User: How can a small helical binder cover a site where greasy side chains sit right beside charged ones? The target is a WbuC family cupin fold metalloprotein from Candidatus Woesebacteria, and the minibinder has 69 residues.

Target sequence: MNPEFSREAKIGVSVVDTKEIKGLTEIARSNPEKRATITLDRTQGETLHKQIDAILPETYLRPHSHINPQRKTFVPLGGIAELVTFSDEGEILQKVLVGREIVPVVEVEANTWYTLVALSPFLVLEIKVNPTGYDKGKDEVFAPWAPEERTDEADIYFESLRQKLGLSPAS

Starting binder: NEVVVDESASGDEQIRQVQEAIKDNVQARDLFNKILPWGKERGKLSDEGKKEVVALAVITLNEFLADQQ

The predicted pose of the binder on its target:
């Protein structure tokens, strides 16, 4: 469960401390989706959307894209993942090894098919520009060649993707 | 459980030491097998460059191994 950020703002400074961030990994382990999120947005529809995600090696994030001019920055807070981009046909184009001690800042351009494949429990801050306001239901365009999450087709696809990246089975 | 290398050893020997230390941990091997080619792509091919990649890898791997505890 990803609770909406509803804490009353303190004047000047809002914080998410390390205990809350690290606890997110355990929440991800218990969730069926194997991921968890803390949103930092104060209101609905902010033009600068910020959230912290926890994902696991077994987490399949359906390849998706954001419509121009929505760019997304990732800043790892812990662990390692591979950011993978794809052609319109689903072929791997780029691979970026993202981690605090490796590539600590990466930005995905609008209209780019991408996903993250975690190599370890992975904690990441994401920031996205939404000039007309963040709308979760409209802000992700899923790749038509990528199966829906939590299906048998997704399990097969994800293992194939991991093999193409040279990774061992997720579980 | 902690990865430790002989910092006085050559870069190639330090790489071997990491590989030996993590040989039975599939996920740790996957991590190192991504970090090492990443260093090569950044031109870390000299003995000192290899040692730099190993130092980064050791920090990263030990962080990962601590999280598995």

Advisor: It has to bury the nonpolar surface while leaving the charges with water or a partner. The target's Ile80, Leu97, Ile102 and Leu119 offer hydrophobic surface, while its Glu82, Lys95, Arg100 and Glu101 carry charge. The binder meets them with its second and third helices. Every structure and outcome here is a computed prediction, with no laboratory measurement behind it.

User: What does Leu31Ile do, in the binder's second helix?

Advisor: It ranks far better than the start and becomes the running best. Leucine and isoleucine both rest against the target's Ile80 and Leu119, and the binder's Asp30 now also packs against target Ser168. Isoleucine is the same size but branches closer to the backbone, so the gain may come from a shape that fits this hydrophobic pair better.

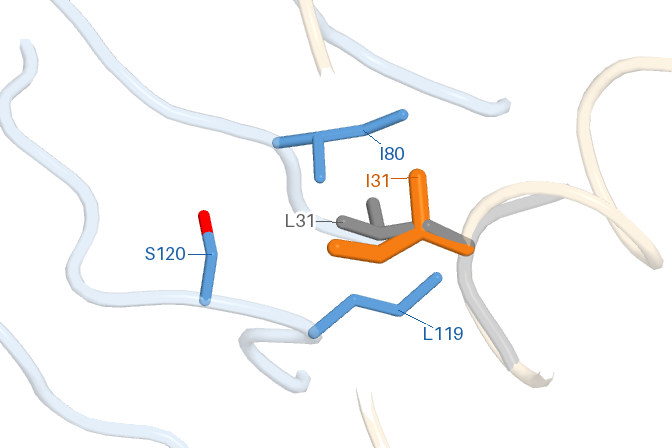
Leu31Ile beside target Ile80, Leu119 and Ser120, with the old side chain gray, the new one orange and the target's residues blue. The close-ups each come from a single predicted structure, whose polar contacts are dashed; the text counts only contacts that most of the models share.

User: And Val26Ser, earlier in that helix?

Advisor: This step ranks worse, so valine stays. Either side chain only grazes the target's Ser168, though the binder's Ile59 loses its contact with target Glu101. The contacts at position 26 itself do not explain the drop.

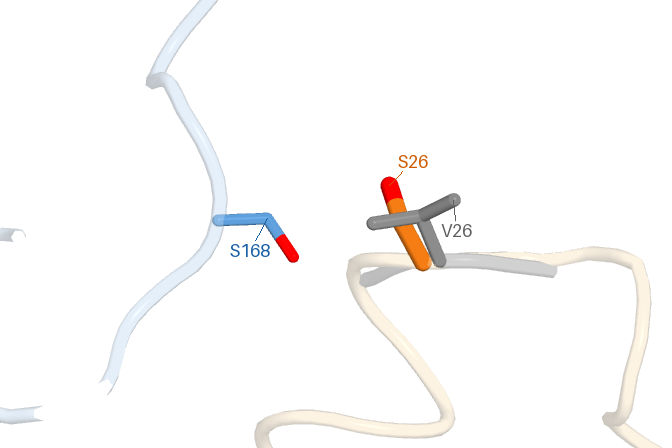
Val26Ser with the target's Ser168.

User: What about Leu56Ala, in the third helix?

Advisor: The design ranks far worse, and the mutation is left behind. Leucine lies against the target's Glu101, whereas the alanine variant cannot be placed on the target with any confidence. Lost packing is a possible cause, but there are no reliable new contacts to compare.

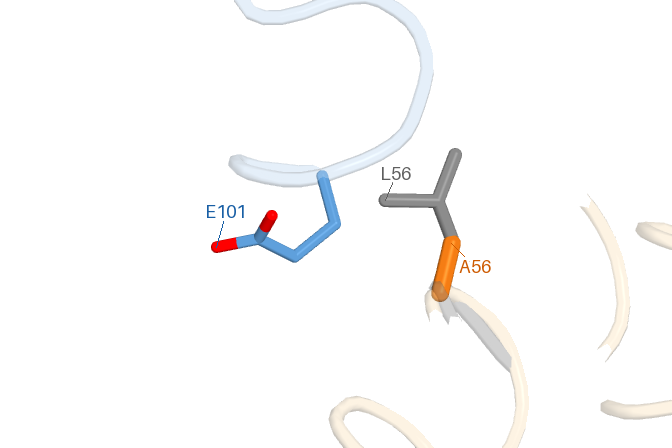
Leu56Ala, laid onto the earlier design's pose, with target Glu101.

User: How does Val26Ile fare?

Advisor: It ranks worse than the running best and is dropped. Isoleucine adds a carbon but, like valine, hardly reaches the target's Ser168. Elsewhere, the binder's Trp38 gains a contact with target Leu97. Neither a small polar residue nor a larger greasy one matches valine, for reasons the contacts leave unclear.

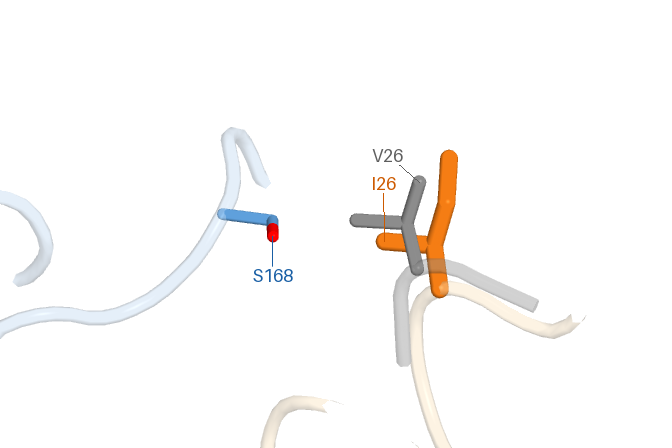
Val26Ile next to target Ser168.

User: What happens with Pro37Glu, in the second helix?

Advisor: That ranks better, making Leu31Ile+Pro37Glu the running best. Proline has no consistent contact with the target, and the new glutamate sits near the target's Glu82, a like charge that should if anything repel it. The benefit may instead lie within the binder: proline lacks the backbone NH used in helical hydrogen bonding, so replacing it could steady the helix that carries the binder's Lys34, Ile35 and Trp38.

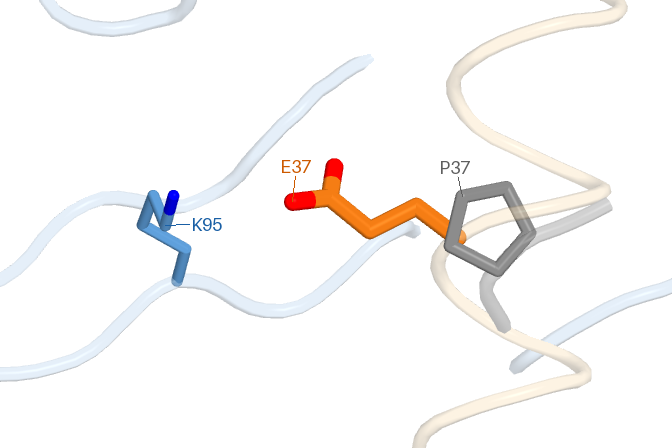
Pro37Glu shown with target Lys95.

User: Where does Ile31Val land?

Advisor: Valine ranks worse, and isoleucine is kept. Both touch the target's Ile80 and Leu119, and the variant even gains a salt bridge from binder Glu63 to target Arg100. Valine has the same early branch with one carbon less. Together with the leucine result, this suggests that the position needs both isoleucine's branching and its bulk.

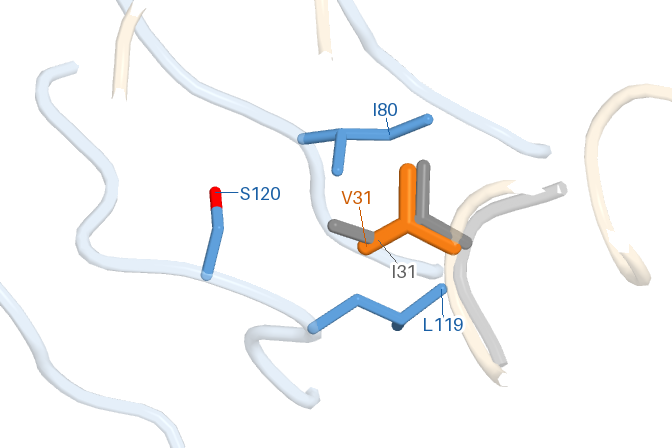
Ile31Val with Ile80, Leu119 and Ser120 of the target.

User: And Ile35Val, one helical turn along?

Advisor: The ranking is about the same, so the running best is unchanged. Isoleucine spans the target's Ile80 and Ile102, while valine reaches only Ile102. The lost contact appears dispensable, perhaps because the binder's Ile31 and Thr60 also cover Ile80.

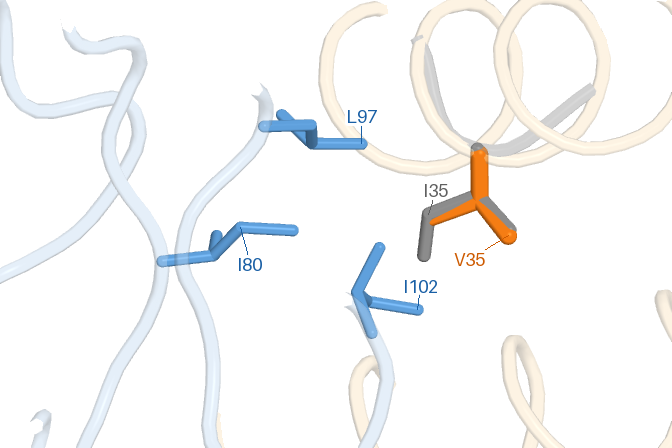
Ile35Val among target Ile80, Leu97 and Ile102.

User: What does Ile59Tyr do in the third helix?

Advisor: It ranks worse and is not carried forward. Tyrosine leans on the target's Glu101 just as isoleucine does, and binder Glu63 picks up a salt bridge with target Arg100. The rigid ring finds no new partner and may fit awkwardly against this loop, although the contacts show no clear penalty.

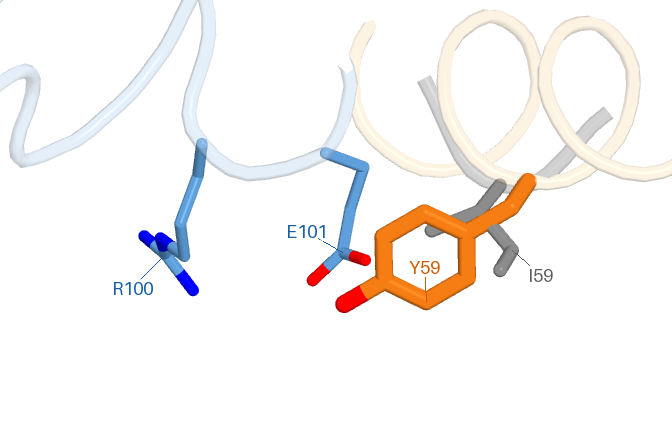
Ile59Tyr beside target Arg100 and Glu101.

User: How about Lys34His, back in the second helix?

Advisor: The two rank about level, and lysine stays. Lysine packs along the target's Glu82, Leu97, Leu119 and Leu167, forms a salt bridge with Glu82 and hydrogen bonds to the backbone of Leu165, but it also sits near the target's positive Lys95. Histidine keeps the packing and the backbone bond and trades the salt bridge for a hydrogen bond to Glu82, while binder Glu63 gains a salt bridge with target Arg100. A polar link to Glu82 may therefore be enough without a full charge.

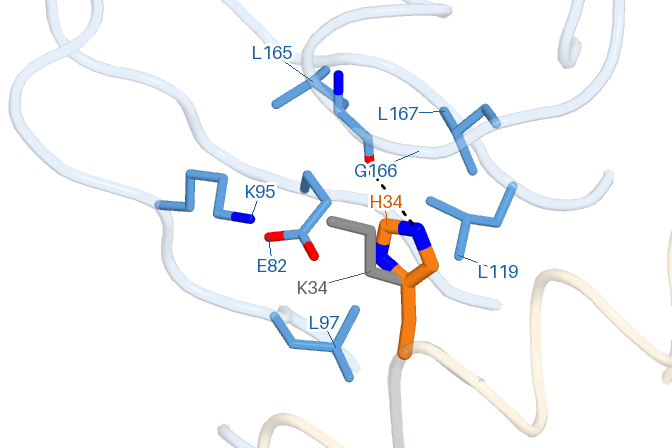
Lys34His amid target Glu82, Lys95, Leu97, Leu119, Leu165, Gly166 and Leu167.

User: What does Leu56Ala give on the present running best?

Advisor: Here it ranks better, and the running best becomes Leu31Ile+Pro37Glu+Leu56Ala. Alanine keeps leucine's contact with the target's Glu101, and the binder's Glu63 gains a hydrogen bond to the backbone of target Gly79. The smaller side chain may let the third helix settle differently.

The same mutation ranks far worse in the earlier step, and the two backgrounds differ only by Pro37Glu. Perhaps a steadier second helix lets the binder do without leucine's bulk. Whatever the mechanism, a mutation's effect can reverse when another part of the protein changes.

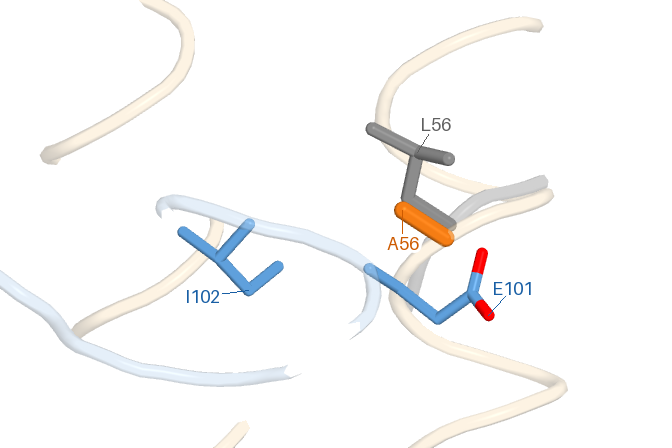
Leu56Ala with target Glu101 and Ile102.

User: And Gln27Met, in the second helix?

Advisor: It makes no real difference to the ranking, so glutamine remains. Glutamine only brushes the target's Pro57, whereas methionine packs against it. A nonpolar side chain suits a proline ring, but the added contact seems to contribute little.

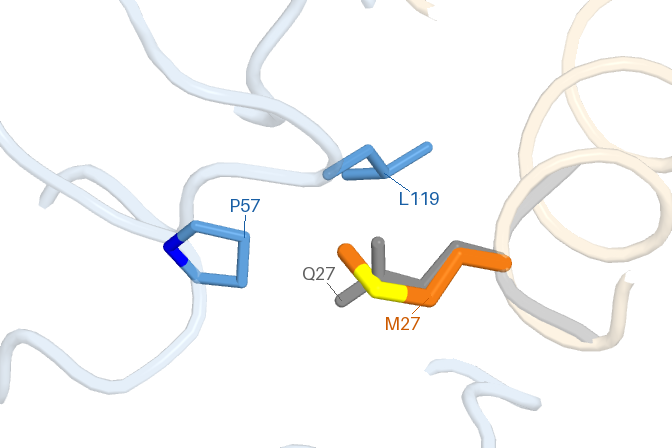
Gln27Met near target Pro57 and Leu119.

User: What comes of Phe64Leu, in the third helix?

Advisor: This step ranks about even and is not adopted. Phenylalanine covers the target's Ser120 and Pro121, while leucine keeps only Ser120. Meanwhile, binder Gln27 gains a hydrogen bond to the backbone of target Leu119, and binder Asp67 gains a salt bridge with target Arg29. Either these compensate or the Pro121 contact matters little.

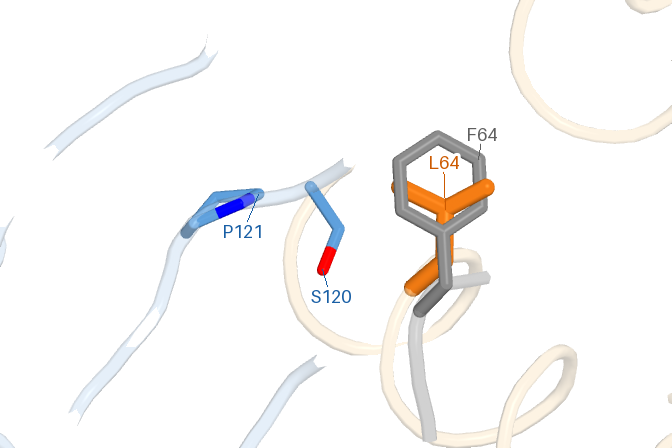
Phe64Leu beside target Ser120 and Pro121.

User: How does Lys34Tyr compare?

Advisor: Tyrosine ranks worse, so lysine is retained. The ring preserves the packing against the target's Glu82, Leu97, Leu119 and Leu167, along with the hydrogen bond to the Leu165 backbone. However, it makes neither a salt bridge nor a hydrogen bond with Glu82, and binder Asp30 stops packing against target Ser168. Since lysine and histidine both give Glu82 a polar partner, covering that carboxylate without one is a plausible cost.

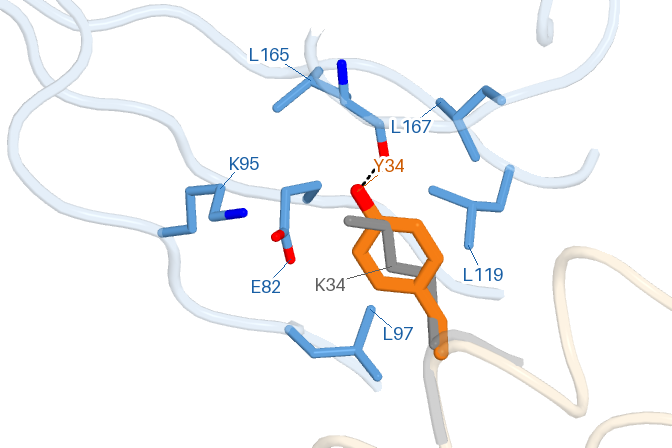
Lys34Tyr with target Glu82, Lys95, Leu97, Leu119, Leu165 and Leu167.

User: What about Phe64Trp?

Advisor: The variant ranks worse and is set aside. Despite its larger ring, tryptophan touches only the target's Ser120 and gives up Pro121. The hydrogen bond from binder Glu63 to the backbone of target Gly79 also disappears, suggesting that the extra bulk disturbs this part of the helix.

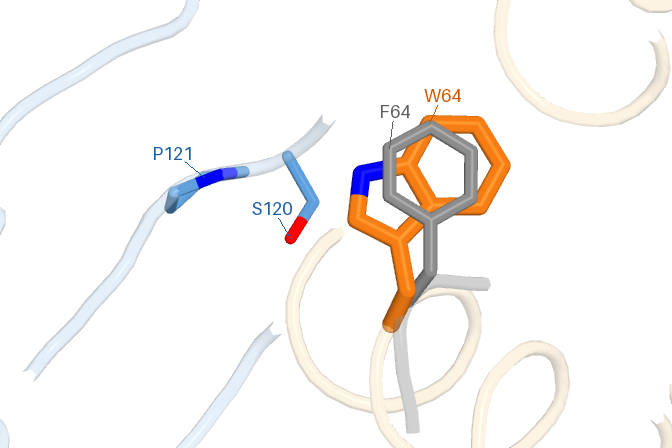
Phe64Trp with the target's Ser120 and Pro121.

User: And Phe64Ala?

Advisor: Alanine ranks about the same, leaving phenylalanine in place. It loses the target's Pro121 and scarcely meets Ser120. With leucine and alanine both tolerated, the ring's packing seems to add little, and tryptophan's drop is more readily explained by its size than by the missing Pro121 contact.

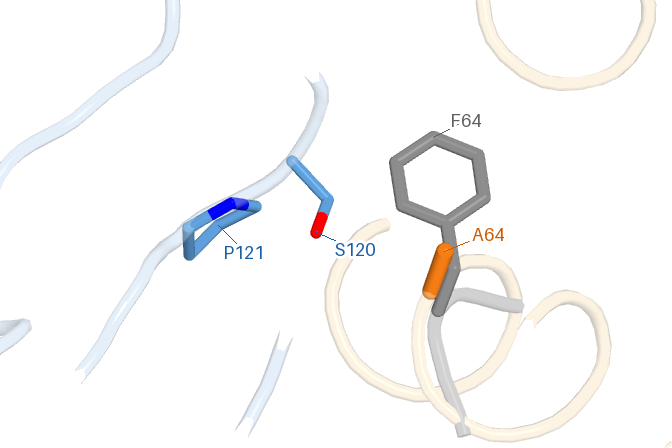
Phe64Ala next to target Ser120 and Pro121.

User: What does Ile59Arg do?

Advisor: It leaves the ranking essentially unchanged, and isoleucine stays. Arginine keeps the packing against the target's Glu101 and adds a salt bridge to it. Charged groups must shed water and lose flexibility to pair, which may cancel the attraction here.

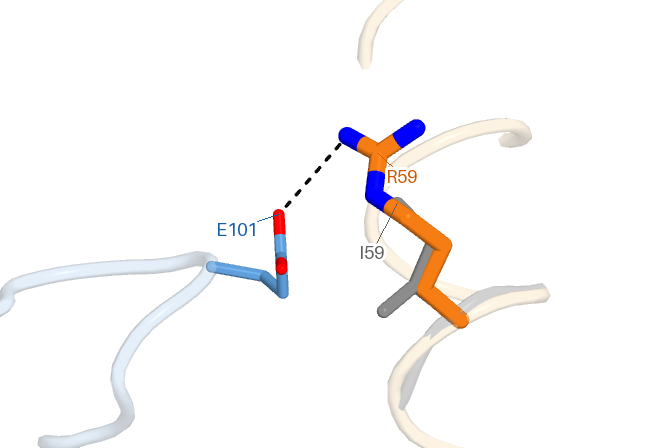
Ile59Arg beside target Glu101.

User: Which design ranks best overall?

Advisor: Leu31Ile+Pro37Glu+Leu56Ala, which ranks far better than the start and has a confidently predicted interface.

Its sequence: NEVVVDESASGDEQIRQVQEAIKDNVQARDIFNKILEWGKERGKLSDEGKKEVVAAAVITLNEFLADQQ

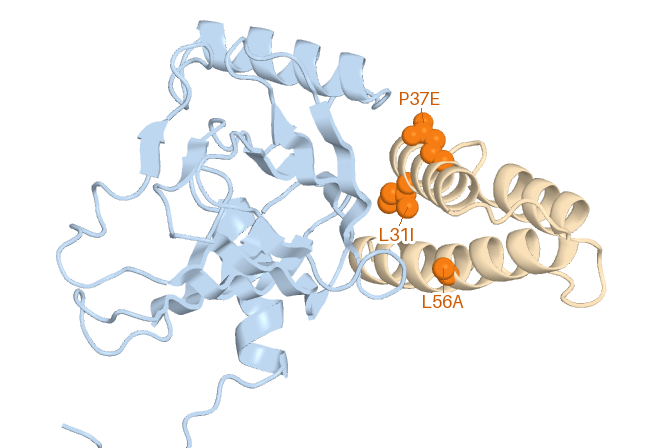
The whole final complex, with the target pale blue, the binder pale orange and the side chains that differ from the start as orange spheres.

User: So what does this target want from a binder?

Advisor: The predictions favor a second helix that fits the hydrophobic patch and satisfies its polar border. Binder position 31 does best with isoleucine against the target's Ile80 and Leu119. Position 34 favors a side chain that both packs and bonds to target Glu82, as lysine and histidine do, and position 35 accepts isoleucine or valine against target Ile102. The binder's Asp30, Trp38, Thr60 and Glu63 also make modelled contacts, but no mutation tests them.

On the third helix, the predictions favor alanine at binder position 56, though only once glutamate has replaced proline at 37. Position 59 accepts isoleucine or arginine, and 64 accepts phenylalanine, leucine or alanine. They disfavor leucine or valine at 31, proline at 37, tyrosine at 34 or 59, tryptophan at 64, and serine or isoleucine in place of Val26. Overall, they reward a close hydrophobic fit and a polar partner for the target's Glu82 more than extra bulk or added salt bridges around the edge.